The target, a metal-binding protein from Alphaproteobacteria: MPQLSRRSLLISTASLGLVSALPLHAETLPPIHVAKGTGCECCSAWVEHLRSEGFTVTEEELYGMLLINYKLENGIPQRMTSCHTGKIDGYMIEGHVPAADIRRLLQERPDAIGLVVPGMPYGSPGMGDETDRDAYEVFLIARDGTTSVFTSYPEA

The starting antibody Fv, with its heavy and light variable domains: VH: QVQLVQSGAEVKKPGSSVKVSCKASGGTFSKYAVSWVRQAPGQGLEYLGEVGPMFDMTNYNKKFKGRVTITADKSTSTAYMELSSLRSEDTAVYYCARTPFNSDRTGTLSEYWGQGTMVTVSS VL: DVVMTQSPLSLPVTLGQPASISCRSSQSLLRTSVGDQLNWFQQRPGQSPRRLIYKASNRDSGVPDRFSGSGSGTDFTLKISRVEAEDVGVYYCMQIGHAPPTFGQGTKLEIK

The two are predicted to dock like this:
Amino acid sequence: MPQLSRRSLLISTASLGLVSALPLHAETLPPIHVAKGTGCECCSAWVEHLRSEGFTVTEEELYGMLLINYKLENGIPQRMTSCHTGKIDGYMIEGHVPAADIRRLLQERPDAIGLVVPGMPYGSPGMGDETDRDAYEVFLIARDGTTSVFTSYPEA
Amino acid sequence: QVQLVQSGAEVKKPGSSVKVSCKASGGTFSKYAVSWVRQAPGQGLEYLGEVGPMFDMTNYNKKFKGRVTITADKSTSTAYMELSSLRSEDTAVYYCARTPFNSDRTGTLSEYWGQGTMVTVSS
Amino acid sequence: DVVMTQSPLSLPVTLGQPASISCRSSQSLLRTSVGDQLNWFQQRPGQSPRRLIYKASNRDSGVPDRFSGSGSGTDFTLKISRVEAEDVGVYYCMQIGHAPPTFGQGTKLEIK
Repeated sequence: MPQLSRRSLLISTASLGLVSALPLHAETLPPIHVAKGTGCECCSAWVEHLRSEGFTVTEEELYGMLLINYKLENGIPQRMTSCHTGKIDGYMIEGHVPAADIRRLLQERPDAIGLVVPGMPYGSPGMGDETDRDAYEVFLIARDGTTSVFTSYPEA
Repeated sequence: QVQLVQSGAEVKKPGSSVKVSCKASGGTFSKYAVSWVRQAPGQGLEYLGEVGPMFDMTNYNKKFKGRVTITADKSTSTAYMELSSLRSEDTAVYYCARTPFNSDRTGTLSEYWGQGTMVTVSS
Repeated sequence: DVVMTQSPLSLPVTLGQPASISCRSSQSLLRTSVGDQLNWFQQRPGQSPRRLIYKASNRDSGVPDRFSGSGSGTDFTLKISRVEAEDVGVYYCMQIGHAPPTFGQGTKLEIK
């Protein structure tokens, strides 16, 4: 029965190495809850972008006036609103914010409301083709509602 | 304090249209949604739709699809509801109301309704 | 559409006694981001409706504290701790958690 001993050795070596590496380096991202309008295709594309980047996403459809109320209750300035709103670990994520910027927000943990990408810039995550991206910025929303640039994305 | 004042009663023939106005006074109109609700004689309340202050957002009851148009004029603080292709079943009192947006904002949400506009549809 | 069912539809009450009105929805009105999306309205005879309660339990400005709302999900209650003559009218629950917003049938409160 020589195949059993070779098969056992290969399985044992590979399993031990992989198992030891994975648990020691895994960090759990907090879940993000996304409120969006009914039938919003670009909102769904953004949610899929977040999932592909390792986020656990829950979704809720709120019709127009409920969604607007949710944004305002959470301190998102009216001038900065977009088509969907996420909440992750106490931070608000407004609009088509790249997953990388959400990760940076969670790492830096500024004393702020959260991040916003105003409107729906073409080529932002979930908005068309990133290789044809218009220039856009991700803004940090301070507690007083003022904003500052968090990340700039130049035209592609 | 905000008051909602609606246009006067109307008598219309079947197949025509009606446009009801709702003017807000004593406050800013552009920060609030305006909803439209009707009440047929001896009946309960029925939602028609609303218009919000952002992105020109509207929400319509699909029961009225294609017949209801709701707009707002921020410069005059006036909302409008137009109902087309009128039928006798559209005879009702039509109310405008401010919808609740942010219940945590003291003094910014007044749940006032307009006085109502009787629309009678008869041949 | 979400169906809102009120009970009772007619509620005769002795002055000074409590009153209770039930409202059930065909779907949960508890929304993760915005809580229970259930409002209560009062329509006095010959008047426009007036909001009493929003988000199931919050009294509107100027509403007497004898009015209270409770419940969550699909079952909600409006209570009047001590009915006064001015409370005569029709009471409606309204859900705003699902499009389109819908009303209950109304509960007519009368002094017997």

The site centred on a helical stretch of the target from Gly64 to Glu73, together with the loop residue Tyr63 and the strand residues His33, Glu60 and Glu61. In the starting design, the heavy chain's loops gathered around target Met65 and Ile68. The light chain covered Tyr63, Leu66 and Tyr70, and made salt bridges to Glu60 and Glu73. Residues are numbered sequentially along each chain rather than by an antibody scheme. All structures and outcomes were computed, not measured, and reflect how a prediction judged each variant's interface.

The first variant, light Ile96Met, came out level with the starting design in the prediction. Ile96, in CDR-L3, hydrogen-bonded to target Tyr63 through its backbone. Methionine kept that bond and also laid its side chain against the tyrosine, to no evident benefit. The useful interaction here probably belonged to the main chain, which either residue could supply. The starting design remained the incumbent, the best design so far and the parent of the next variant.

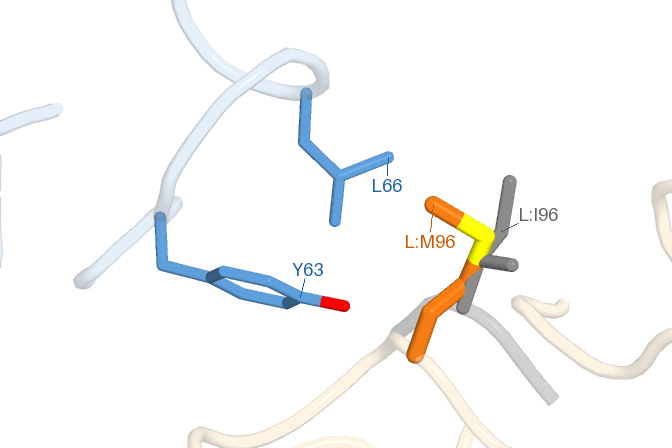
Light Ile96Met beside target Tyr63 and Leu66, with the old side chain in gray, the new one in orange and the target residues in blue. The close-ups each come from a single predicted structure, whose polar contacts are dashed; a bond that most other predictions lack is treated as absent in the text.

Heavy Gly52Ala, in CDR-H2, was predicted to bind more tightly and became the incumbent. The glycine had only grazed target Met65, and the alanine made no consistent contact of its own, but nearby heavy Phe55 now settled against target Ile68. The benefit therefore looked indirect. Alanine allows a backbone fewer conformations than glycine does, and it may have steadied the loop in a shape that presented the phenylalanine to the helix.

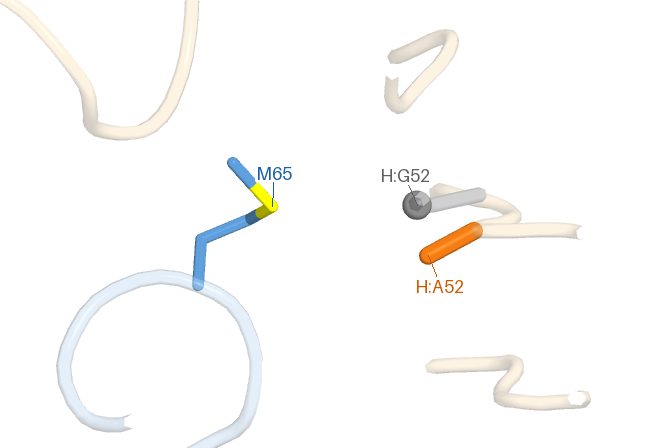
Heavy Gly52Ala, shown with target Met65.

Heavy Phe101Leu and light Gly97Glu, made together, fell far behind in the prediction. In the incumbent, heavy Phe101 reached from CDR-H3 onto a hydrophobic patch of target Met65, Ile68 and Leu72, while light Gly97 lay just within reach of Tyr63 and Leu66. The variant could not be placed reliably on the target, so there were no new contacts to read. Leucine may have covered too little of the patch, or glutamate may have brought bulk and charge too close to a nonpolar surface. The two effects could not be separated, and neither replacement was kept.

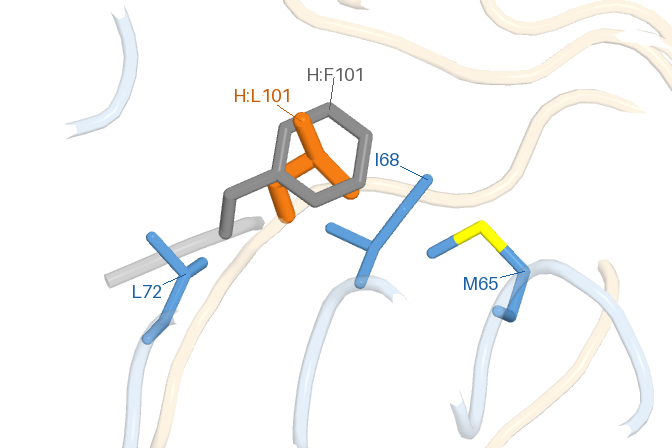
Heavy Phe101Leu, with target Met65, Ile68 and Leu72.

With heavy Phe55Arg, the predicted binding was much weaker than the incumbent's. The phenylalanine had rested on target Ile68, and once arginine took its place the model found no trustworthy arrangement of the complex. Since this replacement came alone, the loss could be assigned to position 55. The likely reason is that a flexible, charged side chain is a poor substitute for a flat nonpolar ring against isoleucine.

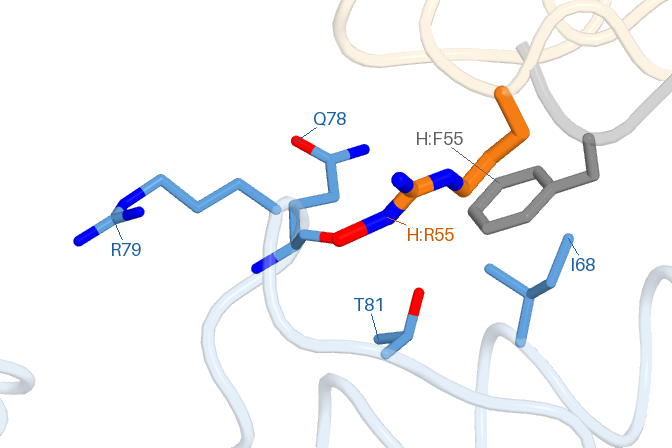
Heavy Phe55Arg, with target Ile68, Gln78, Arg79 and Thr81.

Light Ser33Tyr made no appreciable difference to the prediction, and the incumbent stood. This CDR-L1 serine hydrogen-bonded to target His33 and Glu60, made a further bond to Glu60 through its backbone, and touched Tyr70. Tyrosine gave up those bonds and lay against target His33, Tyr70 and Lys87. Elsewhere, heavy Asn102 gained a backbone hydrogen bond to target Asn69, and light Ile96 exchanged its bond to Tyr63 for packing. The new contacts seem roughly to have paid for the old ones.

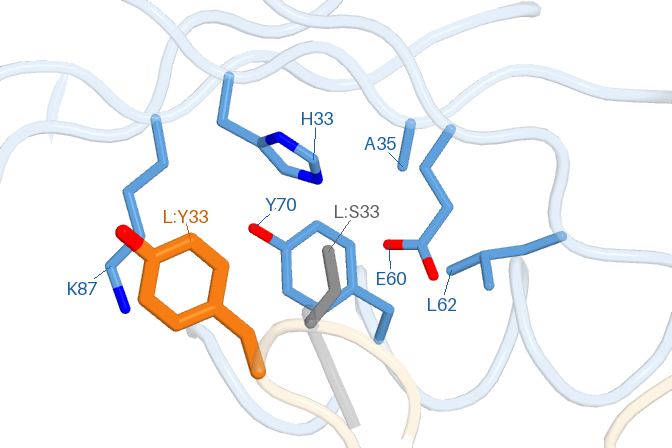
Light Ser33Tyr among target His33, Glu60, Tyr70 and Lys87.

Heavy Asp104Asn, in CDR-H3, scored about even with the incumbent in the prediction and was not retained. Both side chains only skimmed target Glu73. Removing a negative charge near a glutamate can relieve repulsion, but this pair was apparently too loosely associated for that to matter.

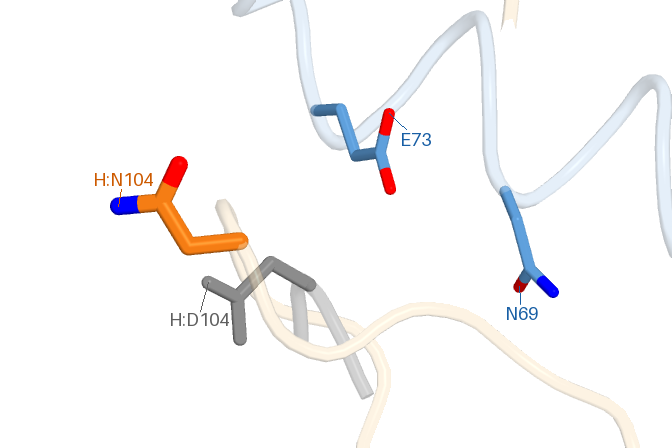
Heavy Asp104Asn, shown with target Asn69 and Glu73.

The variant combining heavy Phe55Ile with light Gly97Ile was predicted to bind far more weakly, and was dropped. Heavy Ile55 still met target Ile68 and also reached Gln78, while light Ile97, like the glycine, hardly engaged Tyr63 or Leu66. The visible losses lay in CDR-L1. Although light Val34 picked up target Leu62, light Arg31 lost its hydrogen bond to the Glu61 backbone, and light Thr32 lost both its contact with His33 and its backbone bond to Glu60. A branched residue at light 97 might have displaced that neighbouring loop, but losing the heavy-chain ring could also have been responsible.

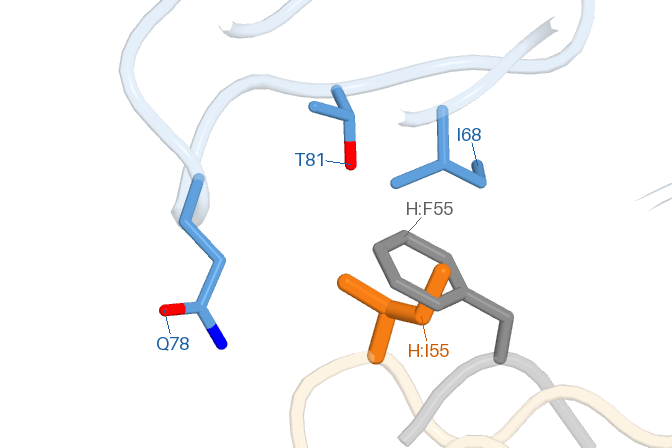
Heavy Phe55Ile, with target Ile68, Gln78 and Thr81.

Light Ile96Leu left predicted binding essentially unchanged, so isoleucine stayed. Leucine preserved the backbone hydrogen bond to target Tyr63, just as methionine had. This supported the idea that the exact shape of a medium-sized hydrophobic side chain mattered little here.

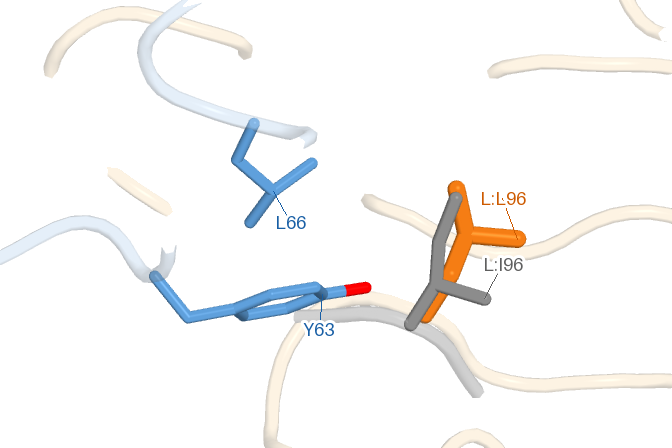
Light Ile96Leu beside target Tyr63 and Leu66.

Reversing a charge with heavy Asp104Lys also gave a predicted tie, and the incumbent was kept. Lysine could in principle have paired with target Glu73, but it made only the same glancing contact as aspartate. With acidic, neutral and basic residues all faring alike, this position appeared to lie outside the working interface.

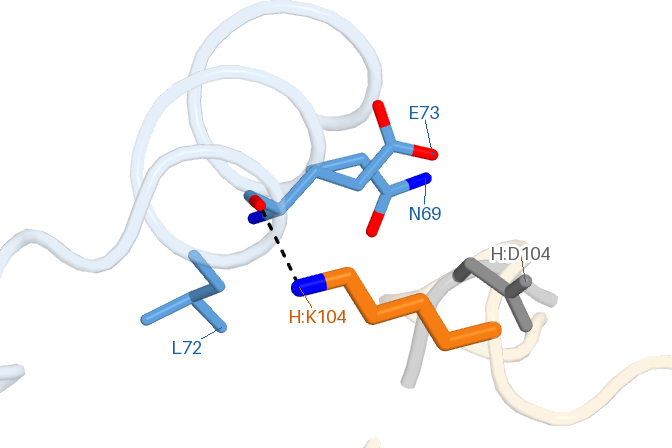
Heavy Asp104Lys, with target Asn69, Leu72 and Glu73.

Heavy Asn102Tyr came out ahead in the prediction. The asparagine had no persistent contact with the target, whereas tyrosine lay against Asn69 and Glu73 and hydrogen-bonded to Asn69 through its backbone. Other contacts appeared too: heavy Glu50 bonded to the backbone of target Met65, heavy Asn59 met Tyr63, and light Val34 met Leu62. A large ring with a polar tip plausibly suited this polar edge of the helix, extending CDR-H3 over surface that asparagine had not held. This variant, carrying heavy Ala52 and Tyr102, became the incumbent.

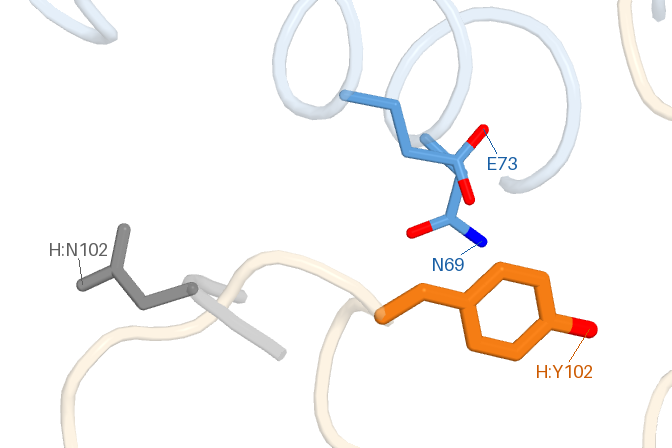
Heavy Asn102Tyr with target Asn69 and Glu73, the previous binder superimposed on the new pose.

Light Gln37Ile was predicted to bind more weakly than the new incumbent. Both glutamine and isoleucine at this CDR-L1 position contacted target Leu66, and the only loss was between heavy Asn59 and target Tyr63. A more hydrophobic partner for the leucine thus brought no advantage, although the contacts did not clearly explain the decline. Glutamine was retained.

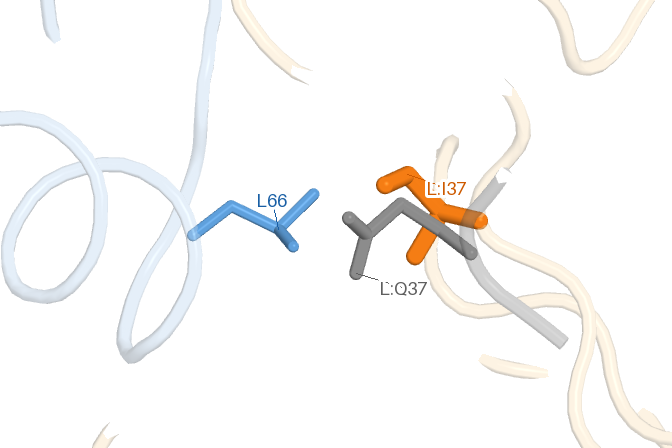
Light Gln37Ile beside target Leu66.

Heavy Ala52Ile came out behind in the prediction. The alanine by now just brushed target Ile68, while isoleucine pressed against Gly64, Met65 and Ile68, and heavy Asn59 again lost touch with Tyr63. Despite its extra direct contacts, the larger side chain may have wedged CDR-H2 out of its preferred seat. Alanine stayed, having now outperformed both a smaller and a larger residue.

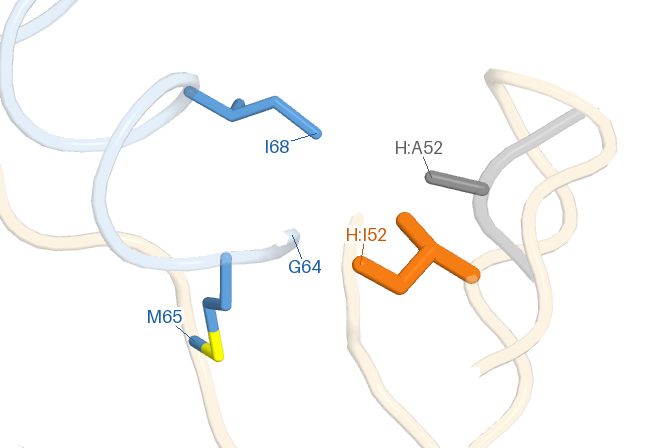
Heavy Ala52Ile, with target Gly64, Met65 and Ile68.

Light Ser33Phe weakened the predicted binding and was set aside. Like tyrosine before it, phenylalanine traded the serine's hydrogen bonds to target His33 and Glu60 for packing against His33, Tyr70 and Lys87. Light Val34 also lost target Leu62. Tyrosine's hydroxyl may have made a ring more acceptable in these polar surroundings, but the two aromatics were tried on different incumbents, so the comparison was not clean.

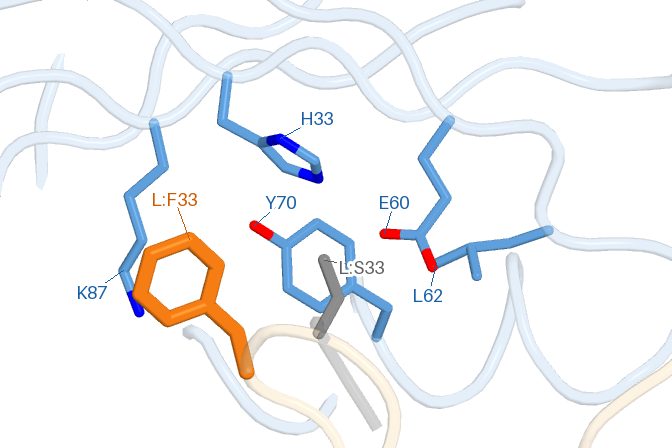
Light Ser33Phe among target His33, Glu60, Tyr70 and Lys87.

Heavy Thr99Phe together with light His98Tyr was predicted to bind more tightly, and both were carried forward. Heavy Thr99 had touched target Met65, yet the phenylalanine kept no regular target contact, and light 98 stayed at the fringe of Tyr63 with either side chain. The interface shifted around them. Heavy Ala52 came against Met65, the backbone hydrogen bond to Asn69 passed from heavy Tyr102 to heavy Phe101, and Tyr102 moved its packing from Asn69 to Leu72. Heavy Glu50 lost its bond to the Met65 backbone. A reshaping of the loops seemed the likeliest source of the gain, though neither replacement could be credited alone.

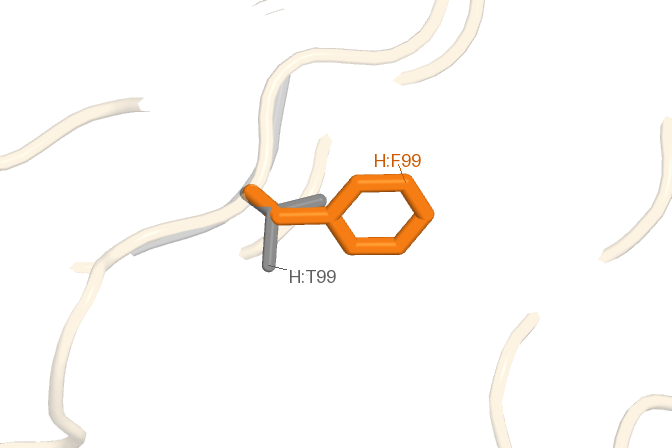
Heavy Thr99Phe, with the previous binder superimposed on the new pose and no target residue near enough to be drawn.

That variant was the best overall, combining heavy Gly52Ala, Thr99Phe and Asn102Tyr with light His98Tyr. It came out far ahead of the starting design in the prediction, and its interface was modelled with confidence.

Its sequence: VH: QVQLVQSGAEVKKPGSSVKVSCKASGGTFSKYAVSWVRQAPGQGLEYLGEVAPMFDMTNYNKKFKGRVTITADKSTSTAYMELSSLRSEDTAVYYCARFPFYSDRTGTLSEYWGQGTMVTVSS VL: DVVMTQSPLSLPVTLGQPASISCRSSQSLLRTSVGDQLNWFQQRPGQSPRRLIYKASNRDSGVPDRFSGSGSGTDFTLKISRVEAEDVGVYYCMQIGYAPPTFGQGTKLEIK

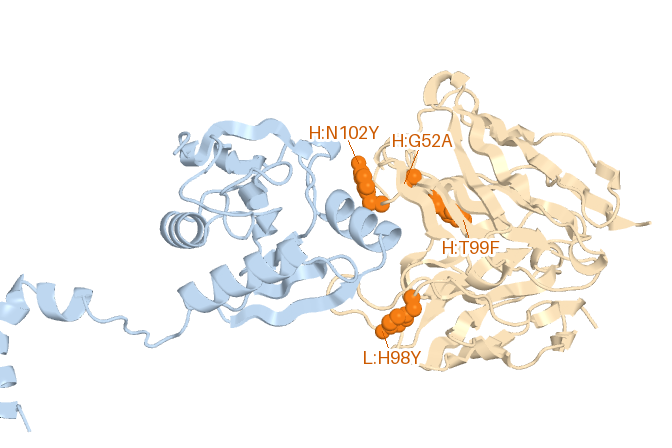
The whole final complex, with the target in pale blue, the binder in pale orange and the side chains that differ from the start as orange spheres.

Taken together, the predictions favoured a binder that covered the target helix with aromatic and other nonpolar side chains. Heavy Phe55 and Phe101 shared target Ile68 and Leu72, heavy Met57 covered Gly64, Met65 and Ile68, and heavy Tyr102 extended the surface to Glu73. Beside them, heavy 52 did best as a small alanine. Heavy Phe99 and light Tyr98 were favoured as a pair, despite making little direct contact.

On the light chain, the favoured interface was more polar. Light Arg31, Thr32 and Ser33 held the target strands around His33 and Glu60, light Lys55 paired with Glu73, and the backbone of light 96 bonded to Tyr63, while light Val34 and Gln37 covered Leu66. The predictions tolerated different charges at heavy 104, similar hydrophobic residues at light 96, and tyrosine at light 33. They argued against arginine at heavy 55, isoleucine at heavy 52 or light 37, and phenylalanine at light 33, and strongly against giving up the ring at heavy 55 or 101 while also enlarging light Gly97.